# Changing a minibinder against a Salibacterium acetyltransferase

The target is an acetyltransferase (GNAT) family protein from Salibacterium.

Target sequence: MEELFDEEDVRSVFFLIRQLRPRLHEEEYIKAVRRMQQEGYRLFAWKEEGTFTAAAGLRFQENLYNGRHVWLDDFVTDERKRSQGIGRKALSDIESFAALHGAERVVLSSGLERTQAHSFYENKMNYGKKSFVFTSARLDEKGGRQ

Starting binder, the first reference: GLEELFEEFARFAVRFFRERGLDPRSGFRQVAFREEAKKAFAEERPSLEEAFRRDFPDGARAARVALEYAKAQQ

Co-folded model of the target and the binder:
């Protein structure tokens, strides 16, 4: 488990992040991560045989309903290696790291279409579904008609 | 304050990694090695241990400050 800080290091896992966010361009990704890192976003990656196989972007947070927790913003395993337990190992490492730093929970949301991810979290990792995530229309689109 | 504490940790951790034959940049990136350096620092500086341990987001900030220090030592 490695933490990635510099632009070069952040770039080195774009090939994984692109699998999760296929419409994201590399320079857009770099710029966003560098900005988010100034605001508490942290990027981690896992290697096997010198090659990154998983990446996770997360934040340490506190709010009234989750207490102290890690919010897992981005979590991806290399699609060519999914059946090798890489996701379970990486998420277990995240949980241990979170607990070491005083977080009581790891929390995430997963898109409604991501049925394989839902099965992984619920059936492999024993995560519970707690609430719905509601998203407004884009705020820069006036007139919100239709 | 906290920035001075993190700078002191950075100086300690660079020595800690070098004494163990590790490149300090690699040491700060690998979470297990960084946590070992944090533990060793807390043991060497018992008067600061509680302050260093209590700051929930300081783990990220301490690591960033230490990495920037290691780059400056090239």
């Amino acid at each position: 488990m490695e933490e990635l800080f510099d632009e070069e290091d952040v770039r080195s896992v774009f090939f994984l992040i692109r699998q999760l966010r296929p419409r994201l361009h590399e320079e857009e990704y770099i710029k966003a991560v560098r900005r988010m890192q100034q605001e508490g976003y942290r990027l981690f990656a896992w290697k096997e045989e010198g090659t990154f196989t998983a990446a996770a972007g997360l934040r340490f947070q506190e709010n009234l309903y989750n207490g102290r927790h890690v919010w897992l913003d981005d979590f991806v395993t290399d699609e060519r290696k999914r059946s090798q337990g890489i996701g379970r190992k990486a998420l277990s490492d995240i949980e241990s790291f979170a607990a070491l730093h005083g977080a009581e929970r790891v929390v995430l949301s997963s898109g409604l279409e991501r049925t394989q991810a839902h099965s992984f979290y619920e059936n492999k990792m024993n995560y519970g579904k707690k609430s719905f995530v509601f998203t407004s229309a884009r705020l820069d689109e006036k007139g919100g008609r239709q | 304050g906290l920035e001075e504490l993190f700078e002191e940790f950075a100086r300690f951790a660079v020595r800690f990694f070098r004494e163990r034959g590790l490149d300090p940049r690699s040491g700060f990136r690998q979470v297990a090695f960084r946590e070992e350096a944090k533990k060793a620092f807390a043991e060497e500086r018992p008067s600061l241990e509680e302050a260093f341990r209590r700051d929930f987001p300081d783990g990220a900030r301490a690591a960033r400050v230490a990495l920037e220090y290691a780059k400056a030592q090239q």

All structures and binding outcomes here come from computed models of the complex, not from measurements.

## Phe56 to Val

Problem: Binder Phe56 rests against target Phe60 and Arg68. What is changing it to Val likely to do to binding?

Solution: Likely nothing, so the reference stays. Val56 only grazes target Arg42, Phe60 and His101, suggesting that the aromatic ring is dispensable.

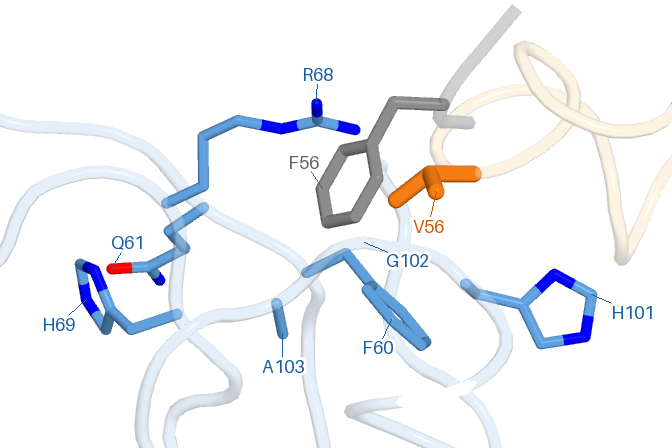
Phe56 to Val near target Phe60 and Arg68, with the old side chain gray, the new one orange and target residues blue. Only one of the repeated predictions is pictured each time, with dashes for its possible hydrogen bonds; only those that persist from model to model count as bonds in the text.

## Pro57 to Asn and Gly59 to Glu

Problem: Binder Pro57 has no steady target contact, and Gly59 brushes target Arg42. Do Asn57 and Glu59 bring a gain in affinity?

Solution: Yes, predicted affinity improves, and this mutant becomes the reference. Glu59 forms a salt bridge with target Arg42 and lies against His101, while Asn57 skims target Gly40. Binder Arg53 also gains a backbone hydrogen bond to target Arg68. The new charge pair plausibly helps, though this mutant cannot separate the changes.

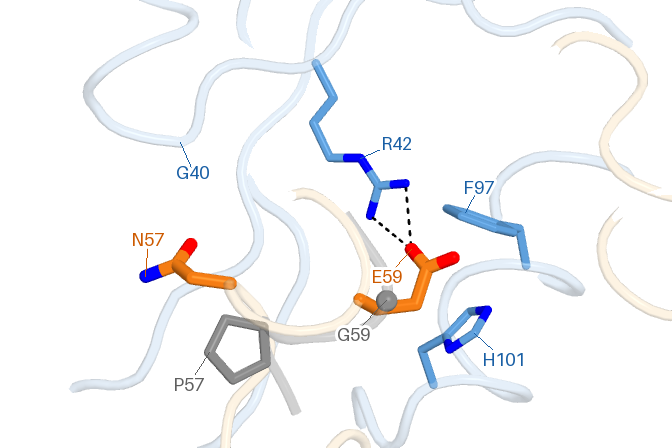
Pro57 to Asn and Gly59 to Glu, with target Gly40, Arg42 and His101.

## Arg29 to Leu and Phe56 to Leu

Problem: Binder Arg29 pairs with target Asp6 and Asp9 and bonds backbone to backbone with Glu3. Binder Phe56 touches target Phe60, Arg68 and Gly102. If I put Leu at both positions, does binding go down?

Solution: Yes, predicted binding drops sharply, and the binder cannot be placed reliably. Since position 56 tolerates Val, losing Arg29's charge is the likelier cause.

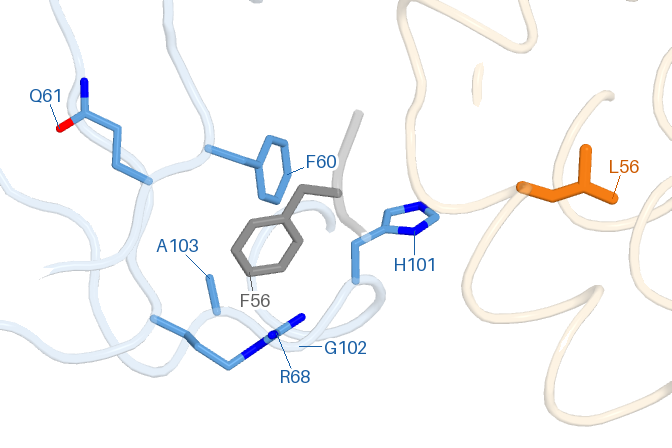
Phe56 to Leu, overlaid on the reference pose near target Phe60 and Arg68.

## Arg34 to Lys and Ala60 to Val

Problem: Binder Arg34 forms a salt bridge with target Glu3 and sits near target Arg42, which binder Ala60 touches. Would I regret ordering Lys34 with Val60?

Solution: Probably; predicted binding gets worse, and the binding arrangement becomes uncertain. Lysine's shorter reach or valine's branching could be responsible.

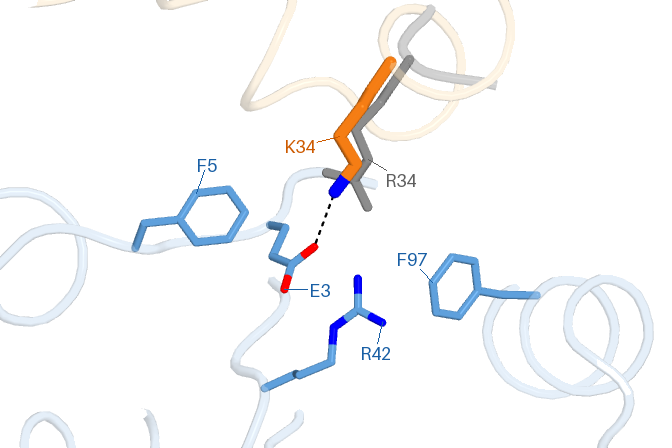
Arg34 to Lys, with target Glu3 and Arg42.

## Lys38 to Asp

Problem: Binder Lys38 just reaches target His101. Would you keep an Asp38 mutant or drop it?

Solution: Drop it; modelled binding suffers. Asp38 makes no lasting contact, the binder shifts, and its Glu35 loses a hydrogen bond to target His101. An acid one turn from Glu35 may unsettle this patch.

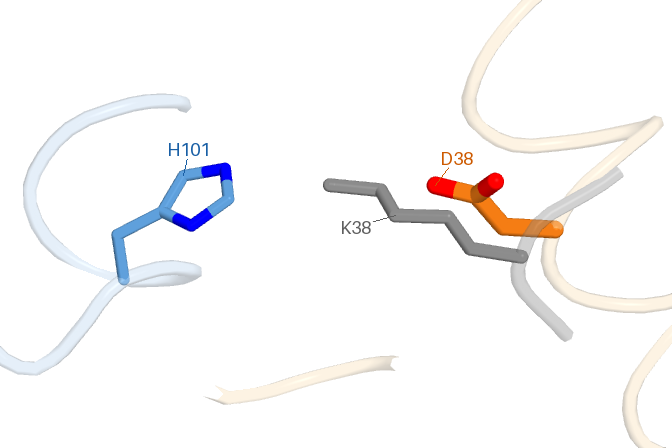
Lys38 to Asp, with target His101.

## Glu59 to Met

Problem: Binder Glu59 pairs with target Arg42 and leans on His101. How is Met here likely to affect binding?

Solution: It likely diminishes it. Met59 makes only glancing contact with both residues, suggesting that a long side chain cannot substitute for the negative charge.

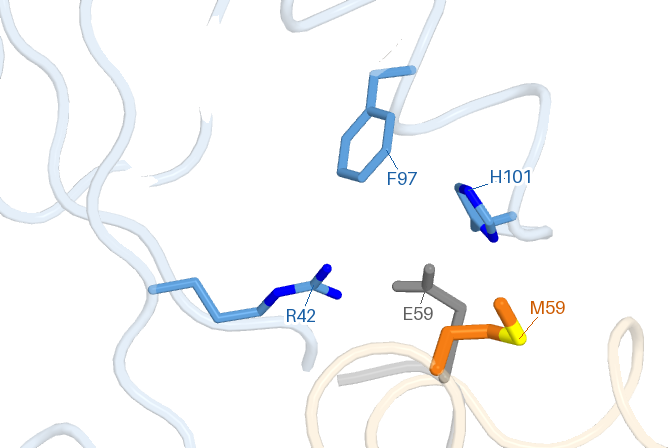
Glu59 to Met, with target Arg42 and His101.

## Phe56 to Tyr

Problem: Binder Phe56 lies against target Phe60, Arg68 and Gly102. Does changing it to Tyr raise affinity?

Solution: No, predicted affinity is about the same, and the reference keeps Phe. Tyr56 still meets target Phe60 and Arg68, adding hydrogen bonds to Arg68 and the Gly102 backbone. These may only repay the cost of taking its hydroxyl out of water.

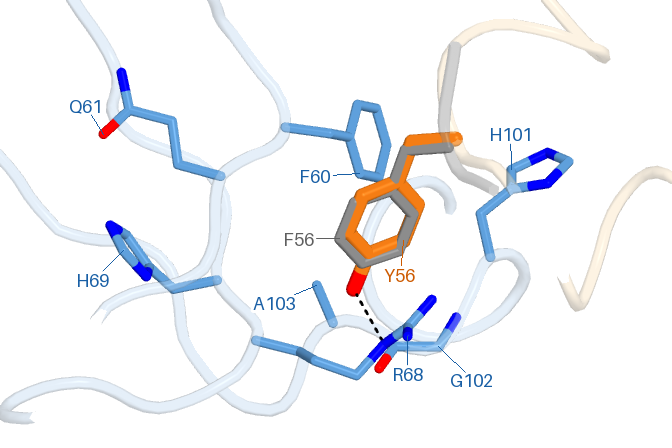
Phe56 to Tyr, with target Phe60, Arg68 and Gly102.

## Phe56 to Arg, Glu59 to Gly and Arg64 to Lys

Problem: Binder Phe56 sits by target Phe60, Glu59 pairs with target Arg42, and Arg64 grazes target Phe5 and Gln37. If I introduce Arg56, Gly59 and Lys64, does binding go down?

Solution: Yes, it is predicted to drop. Arg56 and Gly59 make only faint contacts, and Lys64 makes no steady one. Losing the Arg42 salt bridge fits the Met59 result, but all three changes may contribute.

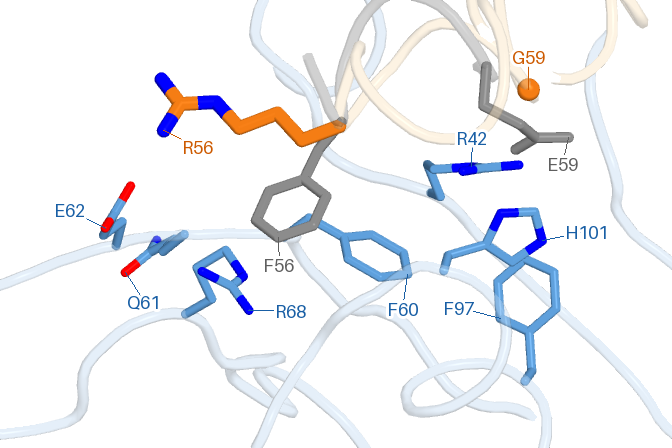
Phe56 to Arg and Glu59 to Gly, with target Arg42, Phe60 and His101.

## Gln30 to Ile

Problem: Gln30, in a binder loop, touches and hydrogen-bonds to target Glu2. Is Ile30 something I would regret ordering?

Solution: Probably; computed binding gets far worse, with no dependable placement on the target. Isoleucine's side chain cannot hydrogen-bond, and its branching may distort the loop between binder Arg29 and Val31, which both bond to the target's backbone.

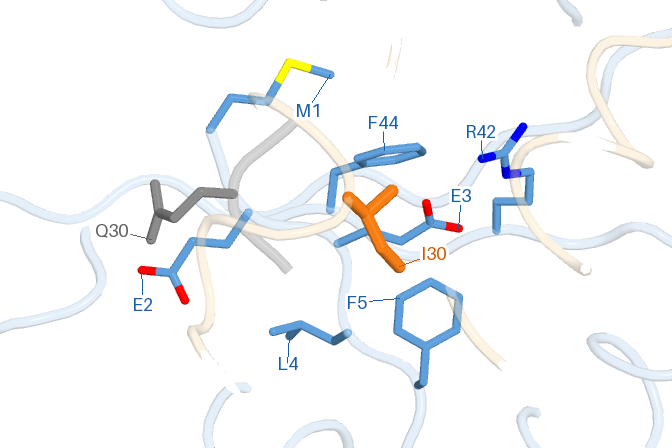
Gln30 to Ile, overlaid on the reference pose near target Met1, Glu2 and Glu3.

## Phe56 to Pro

Problem: Binder Phe56, at the start of the last helix, contacts target Phe60, Arg68 and Gly102. Would you keep a Pro56 mutant or drop it?

Solution: Keep it; predicted binding improves, making this the reference. Of those partners, Pro56 retains only Phe60, so contacts do not explain the gain. Proline often suits the start of a helix and may steady this one.

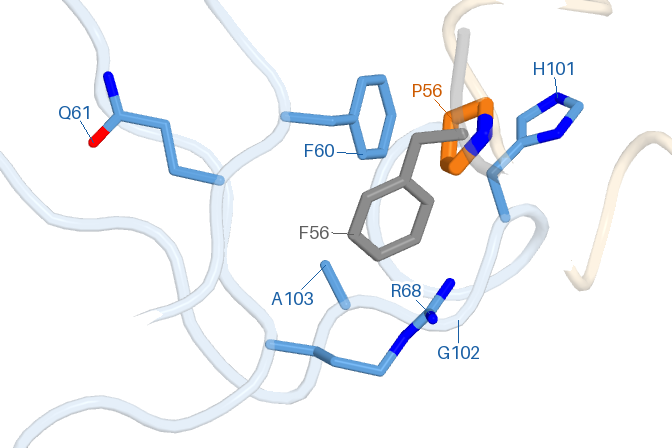
Phe56 to Pro, with target Phe60, Arg68 and Gly102.

## Asp58 to Pro and Lys71 to Glu

Problem: Binder Asp58 has no regular target partner, while Lys71 forms a salt bridge with target Asp6. What are Pro58 and Glu71 likely to do to binding?

Solution: Likely diminish it. Neither new residue holds a target contact. Reversing the charge removes the bridge, and another proline may strain the helix; either could matter.

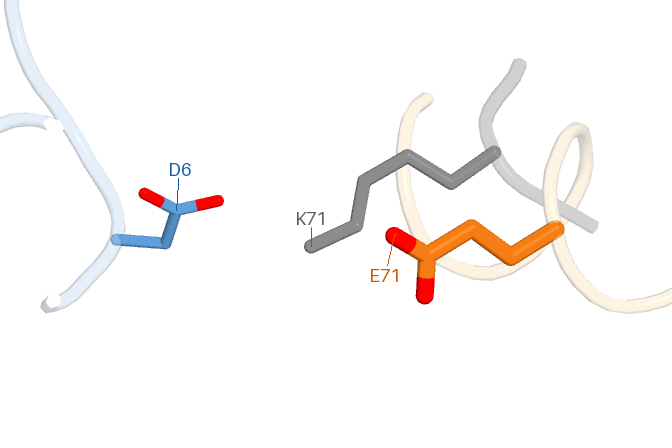
Lys71 to Glu, with target Asp6.

## Glu59 to Leu

Problem: Binder Glu59 engages target Arg42 and His101, but also lies near the like charge of target Glu3. Does Leu here increase affinity?

Solution: No, it greatly reduces predicted affinity. Leu59 merely brushes target His101. The salt bridge apparently outweighs any repulsion from Glu3.

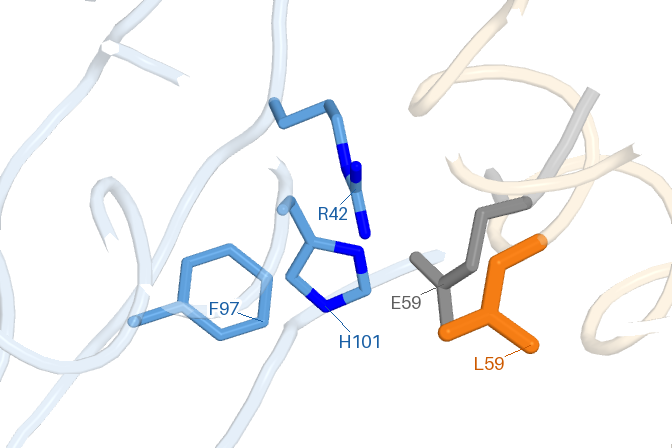
Glu59 to Leu, with target Arg42 and His101.

## Arg64 to Thr

Problem: Binder Arg64 now rests on target Phe5. If I introduce Thr, does binding go down?

Solution: Yes, modelled binding drops. Thr64 scarcely reaches Phe5, and binder Glu35 loses its hydrogen bond to target His101. Covering the Phe5 ring probably takes a longer side chain.

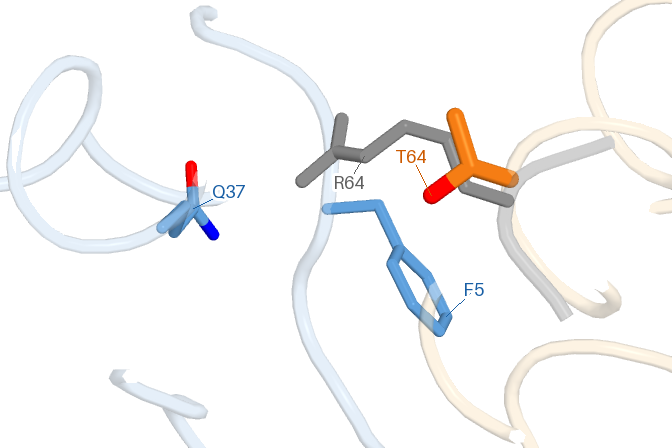
Arg64 to Thr, with target Phe5 and Gln37.

## Phe28 to Leu, Glu35 to Val and Ser47 to Glu

Problem: Binder Phe28 skims target Phe5, Glu35 touches target Leu100 and hydrogen-bonds to target His101, and binder Ser47 has no steady contact. Would I regret ordering Leu28, Val35 and Glu47 together?

Solution: No, predicted binding improves greatly, and this mutant becomes the reference. Val35 still meets Leu100 but lacks the hydrogen bond, while Leu28 and Glu47 make no lasting target contact. A nonpolar neighbour may suit Leu100, but the contacts do not explain so large a gain or single out one change.

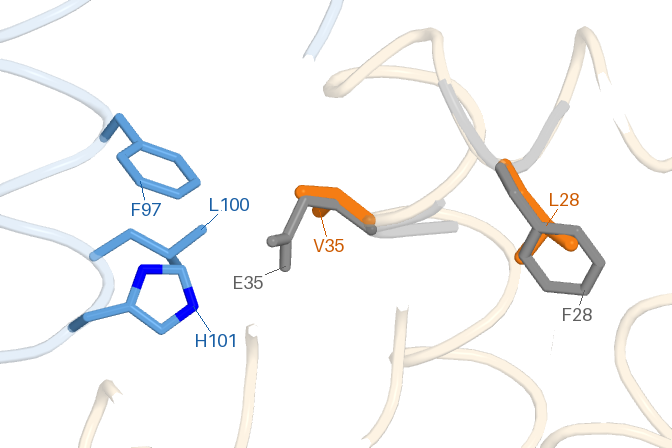
Glu35 to Val and Phe28 to Leu, with target Phe97, Leu100 and His101.

## Phe52 to Pro and Arg64 to Lys

Problem: Binder Phe52 grazes target His101, and Arg64 covers target Phe5. Would you keep or drop a mutant with Pro52 and Lys64?

Solution: Drop it; expected binding suffers. Lys64 still covers Phe5, but Pro52 loses contact, binder Arg53 loses its bond to target Arg68, and Pro56 leaves target His101. Proline may disrupt the fourth helix, though its effect is not isolated.

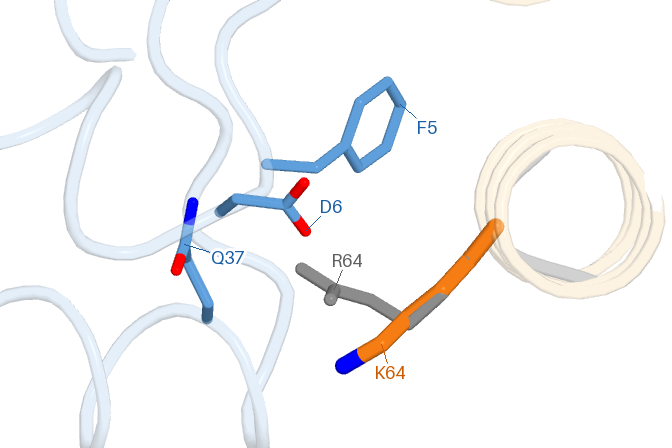
Arg64 to Lys, with target Phe5, Asp6 and Gln37.

## Arg29 to Lys and Ala60 to Asp

Problem: Binder Arg29 now pairs with target Glu2 and Asp9 and bonds to the Glu3 backbone. Binder Ala60 touches target Arg42. What are Lys29 and Asp60 likely to do to binding?

Solution: Likely nothing, so the reference stands. Lys29 keeps the backbone bond and pairs with target Asp6 and Asp9, suggesting that either positive residue serves. Asp60 touches Arg42 but lies near target Glu3, so attraction and repulsion may cancel.

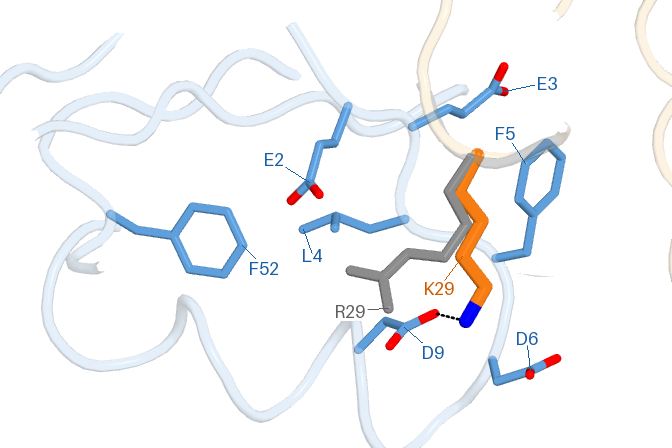
Arg29 to Lys, with target Glu2, Glu3, Asp6 and Asp9.

## Arg29 to His, Gln30 to Ile and Ala60 to Tyr

Problem: Binder Arg29 and Gln30 both contact target Glu2, and Ala60 meets target Arg42. Do His29, Ile30 and Tyr60 bring a gain in affinity?

Solution: No, predicted affinity falls steeply, and no trustworthy arrangement emerges. Ile30 alone has a similar effect in an earlier reference; the mostly neutral histidine and bulky tyrosine may add to it.

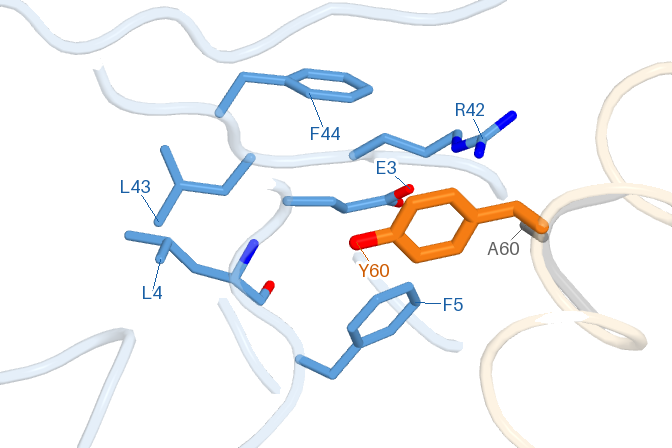
Ala60 to Tyr, overlaid on the reference pose near target Glu3, Phe5 and Arg42.

## What this target wants from a binder

The best design is the mutant that adds Phe28 to Leu, Glu35 to Val and Ser47 to Glu while carrying forward Phe56 to Pro, Pro57 to Asn and Gly59 to Glu. It is predicted to bind far better than the start, with a confidently modelled interface.

Final sequence: GLEELFEEFARFAVRFFRERGLDPRSGLRQVAFRVEAKKAFAEERPELEEAFRRDPNDEARAARVALEYAKAQQ

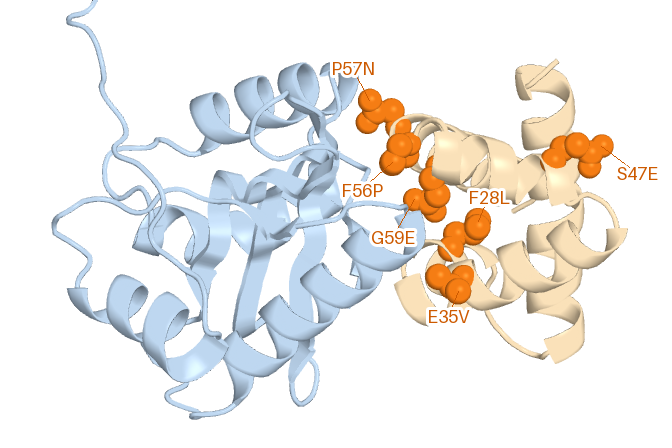
The final complex, with the target pale blue, the binder pale orange and side chains that differ from the start as orange spheres.

The predictions favor positive binder residues facing the target's acidic N-terminal stretch: Arg or Lys at 29 near target Asp9, Arg34 at target Glu3, and Lys71 at target Asp6. Single changes most clearly support binder Gln30 beside target Glu2, and Glu59 opposite target Arg42.

The favored design also covers nonpolar patches. Binder Val31, never varied, meets target Met1, Phe44 and Phe97, while Val35 meets target Leu100. Binder Ala63, Leu67 and a long side chain at 64 surround target Phe5. At binder position 56, Pro fares best, and extra hydrogen bonds bring no predicted benefit.

In the binder, the predictions argue against Ile at 30, Asp at 38, uncharged replacements at 59 and Thr at 64. With less certainty, because these changes come in combinations, they also discourage losing the positive charge at 29 or 71, placing Pro at 52 or 58, and pairing Lys34 with Val60.